A nanobody approaching this site on a Flammeovirgaceae death-on-curing family toxin, from a type II toxin-antitoxin system, faces a mixed chemical problem. Exposed aromatic and aliphatic side chains lie among charged ones, and the binder must cover the greasy groups without stranding the polar ones away from water. All structures and outcomes here are computed, from an assessment of the predicted interface, and none is measured.

Target sequence: MMELEDIIKIHQYLVKEFGGHNGIRDKELLSSAILRPFMTFGGMELYKTPEERASAYLESILVNHPFVDGNKRTGYTLMRLMLLNNGKDLKATKKERYEMIMKVASGEYDYDHILNWLFRHTTKRK

Starting nanobody: EVQLQASGGGFVQPGGSLRLSCAASGYTISAYAMGWFRQAPGKEREFVSAIRSGSSGRTYYADSVKGRFTISRDNSKNTVYLQMNSLRAEDTATYYCAPGKYYYLLGRGREYSYWGQGTQVTVSS

Folding the sequences together gives this model.
């Protein structure tokens, strides 16, 4: 599991390498986005599979914009790292990934759309 | 400061219905899971229902209430609801609303005081 500090470092790296302004726009939205995949209620895990947790990362970062810049790239990276850390990766072309990201950012894709997309485009890590 | 106010309880005959409300202030419910616990006299609090944050709004129920209770939320009113139908005597309890827990945030006083006073539901002939 990635700590908040690790996620901030990932964002800083992505902004440095691909452009944009560094910085956190909203610390509480960042914290809630980072923690959402690990939320429980009454001792019950609300997100159980890597795909469910990856979908939660992507939706929260792209919709809530917790960073000043680089939210799309950071959200994508966190989603993919969740899959990779659980022995899975995306099975999709760069164009398919880009189009999915844009649909999430525009609000066309909600959580269930992301989850269904991941279900169809995830494979065992090589 | 976070305040959660549960309301809508009352006395009802078996088979009746009630709708509970949980209004939040100082706390944006759209960012968190929300749900309900209940506690009858002499018993421990038990899980009733929960609803996730985000767009899906997926819901969860204790087996004892499935098919009879429906949780929902209205983010524009910062309020969570519990529709309770086909009420039974064993549903008699004080009902509390609460946010979900994050294992990183458990400690800085966020767990206590959230629950408020609750609202009494009494189901009796």
């Amino acid at each position: 599991m990635m700590e908040l500090e690790d996620i901030i470092k990932i964002h800083q790296y992505l902004v440095k390498e691909f452009g944009g302004h560094n910085g956190i726009r909203d610390k509480e939205l960042l914290s809630s986005a980072i923690l959402r995949p690990f939320m429980t209620f009454g001792g019950m895990e609300l997100y159980k599979t890597p795909e469910e947790r990856a979908s939660a990362y992507l939706e929260s970062i792209l919709v809530n914009h917790p960073f000043v810049d680089g939210n799309k790239r950071t959200g994508y990276t966190l989603m993919r790292l969740m899959l990779l850390n659980n022995g899975k990766d995306l099975k999709a072309t760069k164009k398919e990934r880009y189009e999915m990201i844009m649909k999430v950012a525009s609000g066309e894709y909600d959580y269930d759309h992301i989850l269904n997309w991941l279900f169809r485009h995830t494979t065992k890590r090589k | 400061e976070v305040q959660l106010q549960a309301s809508g309880g009352g006395f009802v005959q078996p088979g009746g219905s009630l709708r509970l409300s949980c209004a939040a202030s100082g706390y944006t419910i759209s960012a968190y899971a929300m749900g309900w616990f209940r506690q009858a006299p002499g018993k421990e609090r038990e899980f009733v229902s929960a609803i996730r944050s985000g767009s899906s709004g997926r819901t969860y129920y204790a087996d004892s209430v499935k098919g009879r209770f429906t949780i929902s939320r209205d983010n524009s009113k910062n309020t969570v609801y519990l529709q309770m139908n086909s009420l039974r005597a064993e549903d008699t309890a004080t009902y509390y609303c609460a946010p979900g827990k994050y294992y990183y945030l458990l400690g800085r006083g966020r767990e206590y005081s959230y629950w408020g006073q609750g609202t009494q539901v009494t189901v009796s002939s």

Numbering is sequential along each chain, with no antibody scheme applied. Residues belong to the binder unless assigned to the target.

At the outset, framework F37 and F47, with A50 and A98, surround target F41. CDR2 makes polar contacts with target R36, L46 and E59, while CDR3 lies along target L35 and F38 to T40. Each trial is compared with the template, the best design up to that point.

Trial 1 combines A31I in CDR1 with A98L in CDR3 and ranks higher. Where alanine only grazes target S32, isoleucine rests against target E28, L29 and S32, and L98 keeps the contact with target F41. Although A33 and L105 lose contacts, the larger aliphatic groups probably bury more nonpolar surface. Both mutations enter the template, with their separate contributions unresolved.

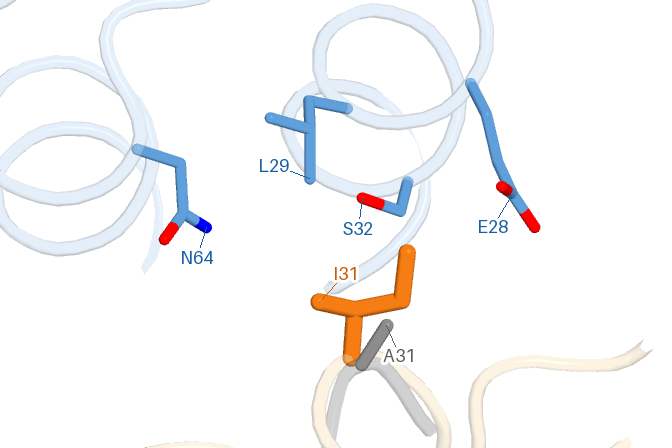
A31I beside target E28, L29, S32 and N64, with the old side chain gray, the new one orange and target residues blue. In every panel, a dashed line is a polar contact in that particular model; the discussion ignores those that don't recur across predictions.

Trial 2, R52F in CDR2 with L98I and K101T in CDR3, is computed to be strongly unfavorable. Phenylalanine still touches target L46 but cannot reproduce arginine's hydrogen bond to its backbone, and contacts with target Y47 and Y111 disappear. I98 stays against target F41, whereas T101 gives up the hydrogen bonds to target T40. The binder moves, pulling I31 off its helix.

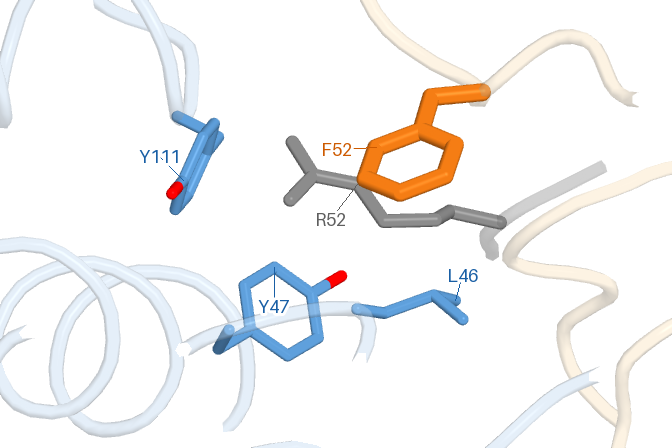
R52F with target L46, Y47 and Y111.

In trial 3, the CDR3 mutations K101S and R108P leave the ranking essentially unchanged. Position 101 bonds to target T40 through its backbone, which serine preserves while adding a side-chain hydrogen bond. Proline removes the salt bridge from R108 to target E3, so that ion pair is either worth little or offset. Neither mutation is retained.

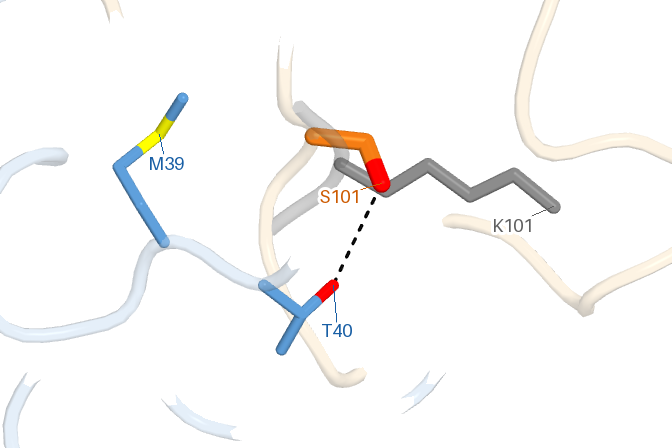
K101S with target M39 and T40.

Trial 4 joins K101S to L106G and R108S, all in CDR3, with a neutral result. The backbone pairing with target T40 survives, and Y104 gains contact with target F38. The contact of L106 with target M1 and the salt bridge to target E3 both vanish, suggesting that this stretch of loop is peripheral.

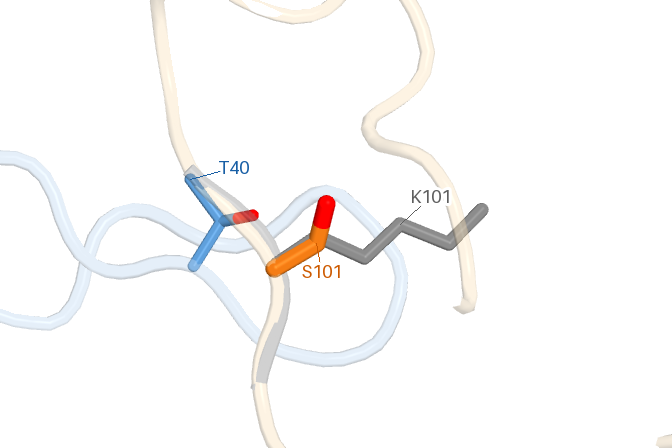
K101S next to target T40.

Trial 5 brings T28N in CDR1 together with Y103F and R108V, and ranks much lower. N28 loses a faint contact with target E28, and F103 leaves target F38 and T40 to brush target M1 and L35. The R108 salt bridge goes too, but that loss is tolerated in earlier trials. Displacement of the aromatic ring is a likelier cause, along with a lost bond from the S55 backbone to target E59.

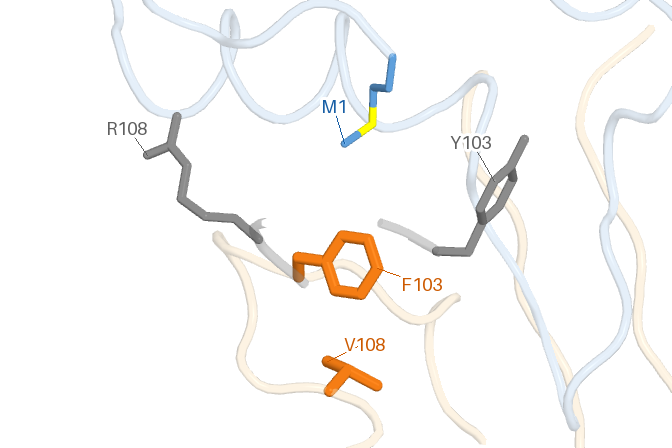
Y103F and R108V near target M1, with the old binder overlaid on the new pose.

Trial 6, comprising G57R in CDR2, K101S and Y104T, is computed to be favorable. Position 57 makes no persistent target contact in either form, S101 preserves the bonds to target T40, and T104 only skims target M1. Elsewhere, R52 trades contact with target Y111 for a salt bridge to target E52. The gain may therefore be indirect, since the mutated residues' own contacts explain little. All three join the template.

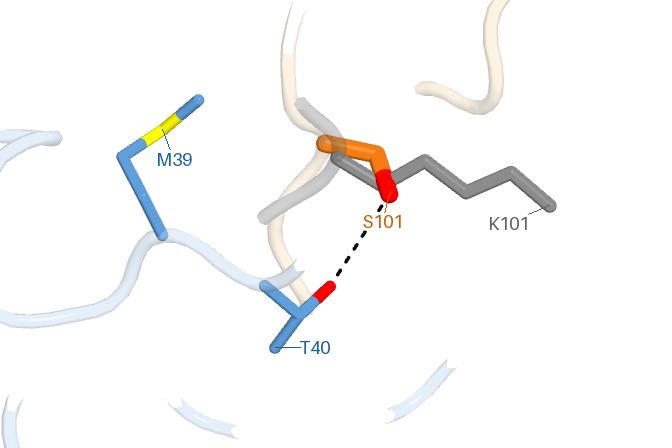
K101S alongside target M39 and T40.

In trial 7, Y32D in CDR1, G54Y in CDR2 and P99S in CDR3 rank far lower. No reliable binding arrangement is predicted. In the template, Y32 leans on target S32, G54 sits near target R36 and E59, and P99 borders target F41. Crowding at 54, a new charge at 32 or a loosened CDR3 could each be responsible.

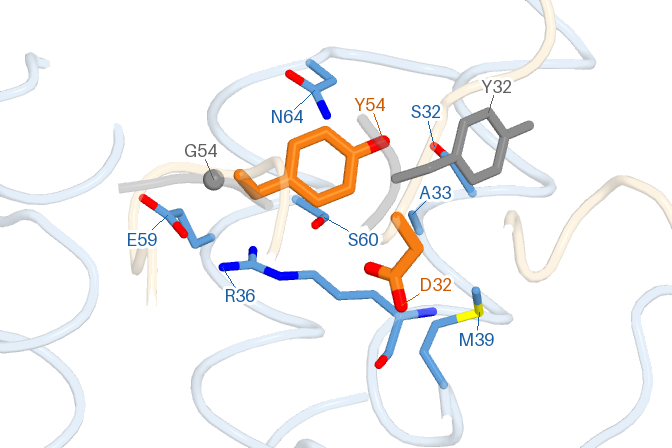
Y32D and G54Y overlaid on the template's pose, near target S32, R36, M39 and E59.

Trial 8 pairs the CDR1 mutations I31R and G35F and is computed to be highly unfavorable. The binder cannot be placed with confidence. Arginine replaces a compact nonpolar contact with target E28, L29 and S32, while phenylalanine adds a ring beside target F41, where there may be no room.

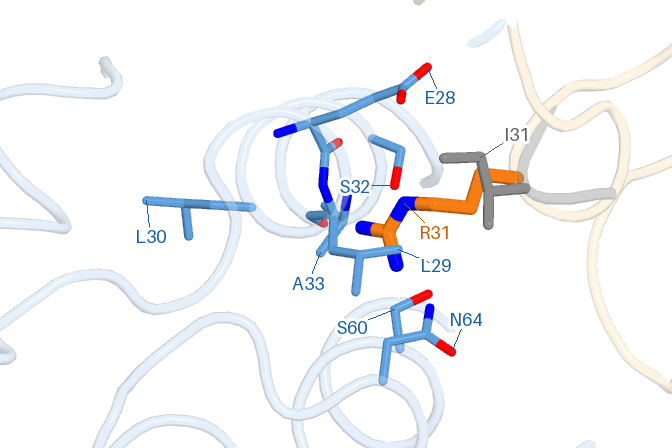
I31R overlaid on the template's pose, near target E28, L29 and S32.

Trial 9, Y27K in CDR1 with R52M, also ranks much lower. Its placement on the target is uncertain. Y27 has only a glancing contact with target E28, but R52 supplies a hydrogen bond to the backbone of target L46 and the salt bridge to target E52. Methionine offers length without either capability, a plausible source of the loss.

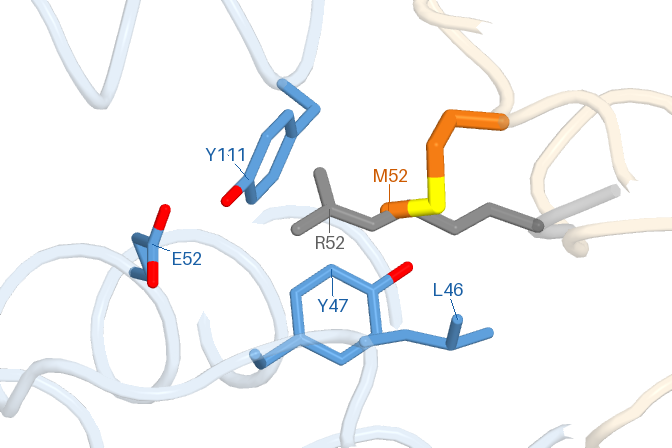
R52M with target L46, Y47, E52 and Y111.

With Y32H and Y103T, trial 10 ranks about level with the template. H32 leaves target S32 and just reaches target E28. T103 exchanges light contacts with target M1, F38 and T40 for a backbone hydrogen bond to target F38. Neither tyrosine appears indispensable, though losses and gains may cancel.

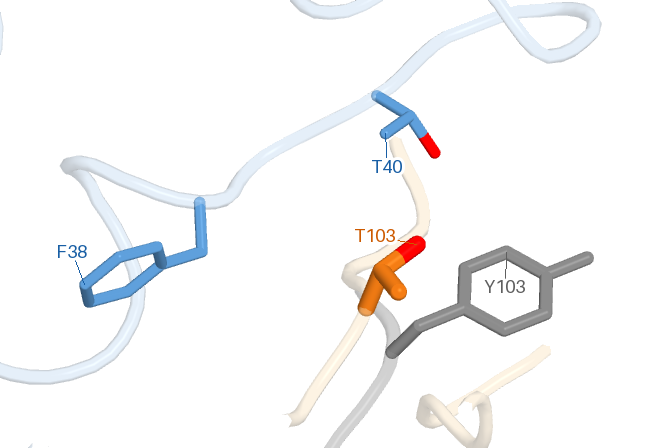
Y103T with target F38 and T40.

Trial 11 introduces R52E and S53E in CDR2, a combination computed to be strongly unfavorable. E53 keeps the backbone bond to target R36, adds a salt bridge to it and hydrogen bonds to target Y47. Glutamate at 52 still lies against target L46 and Y47, but loses arginine's polar bonds and brings a like charge toward target E52. That mismatch probably outweighs the new ion pair.

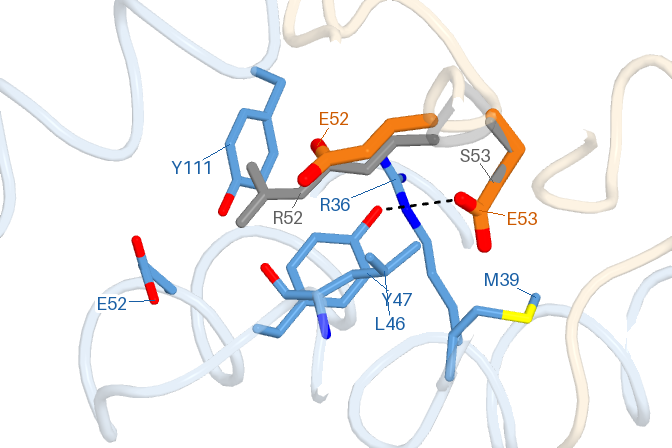
R52E and S53E with target R36, L46, Y47 and E52.

For trial 12, S53R with Y102I in CDR3, the ranking falls steeply. The binder docks differently: R53 abandons target R36 for a salt bridge with target E59, and position 102 leaves target L35 and M39 for target D112. These new contacts apparently cannot replace the original fit.

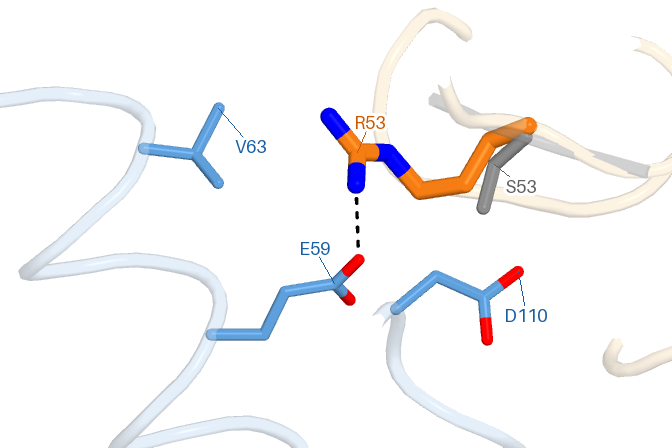
S53R near target E59, V63 and D110, with the old binder overlaid on the new pose.

Trial 13 combines S56I in CDR2 with P99D and Y103F and ranks far lower. Position 56 moves from target Y111 to target D112, F103 settles against target F41, and D99 remains at that ring's edge, a poor setting for a charge. As the binder slides, I31 loses target E28, L29 and S32, which may account for part of the decline.

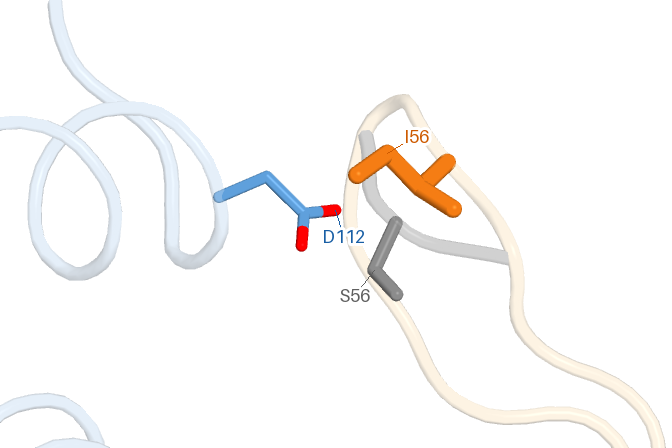
S56I near target D112, with the old binder overlaid on the new pose.

Trial 14, with I31G, L98A and T104Y, is computed to be unfavorable. Glycine retains only a trace of contact with target S32, while A98 still meets target F41 and Y104 skims target M1. The R52 salt bridge also disappears. The result is consistent with useful aliphatic bulk at 31 and 98, without isolating either.

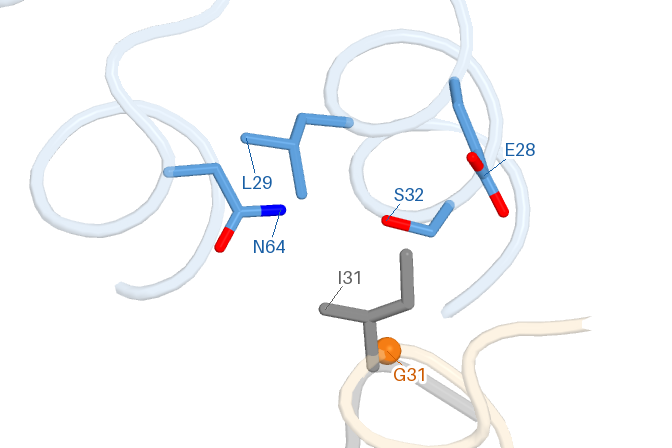
I31G with target E28, L29, S32 and N64.

In trial 15, the CDR3 mutations Y102F and L105G make no appreciable difference to the ranking. Phenylalanine covers target L35 and M39 as tyrosine does, suggesting that the ring matters more than its hydroxyl. L105 has only marginal contacts with target M1 and E3 to lose. The template stands.

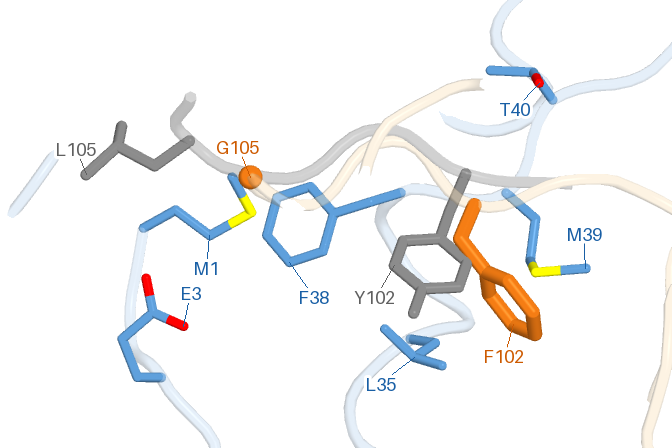
Y102F and L105G with target M1, E3, L35 and M39.

Trial 16, G54A and the CDR3 mutations G100K and Y103F, ranks much lower. The prediction yields no dependable complex. In the template, G54 lies near target R36 and E59, and G100 beside target M39, T40 and F41. Side chains here may clash or disfavor the loop conformations, although F103 could also contribute.

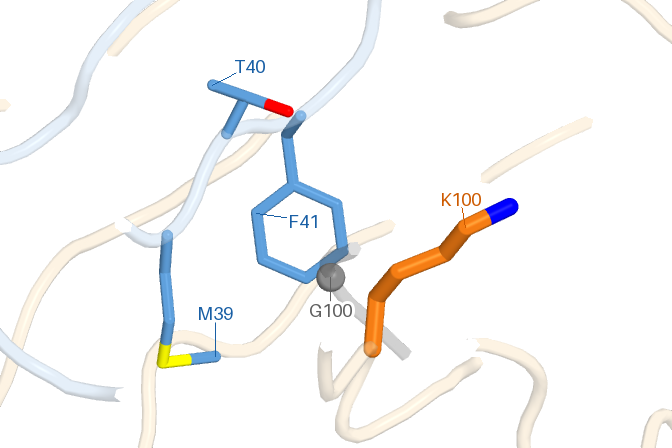
G100K with target M39, T40 and F41.

The best design overall is that of trial 6, carrying A31I, G57R, A98L, K101S and Y104T. It ranks far higher than the starting nanobody, and its interface is predicted with confidence.

Final nanobody: EVQLQASGGGFVQPGGSLRLSCAASGYTISIYAMGWFRQAPGKEREFVSAIRSGSSRRTYYADSVKGRFTISRDNSKNTVYLQMNSLRAEDTATYYCLPGSYYTLLGRGREYSYWGQGTQVTVSS

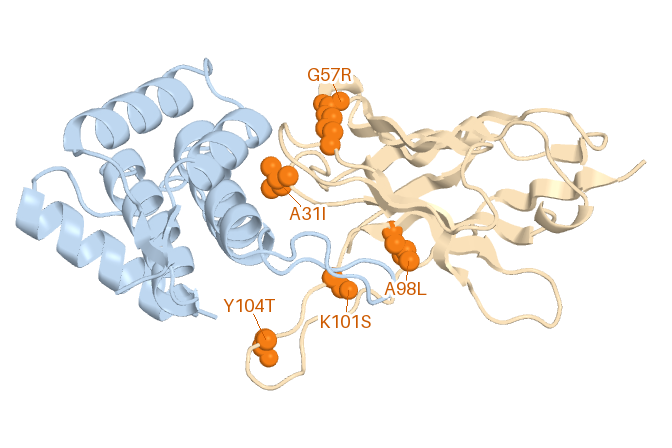
The final complex, with the target pale blue, the binder pale orange and side chains that differ from the start as orange spheres.

The predictions favor a nonpolar enclosure for target F41, built from F37, F47, A50 and L98, with Y60 covering target M44 and L46. They also favor an aliphatic residue at 31 against the helix bearing target L29, and an aromatic ring at 102 over target L35 and M39. The preferred polar contacts are arginine at 52, reaching target L46 and E52, serines at 53 and 55 near target R36 and E59, and a backbone at 101 paired with target T40. Positions 105, 106 and 108 appear permissive.

The changes to avoid, inferred from combined mutations, are replacing R52, enlarging the glycines at 35, 54 and 100, replacing P99, placing charge at 31 or 53, and putting phenylalanine at 103. In these models, an added salt bridge is no substitute for the fit already in place.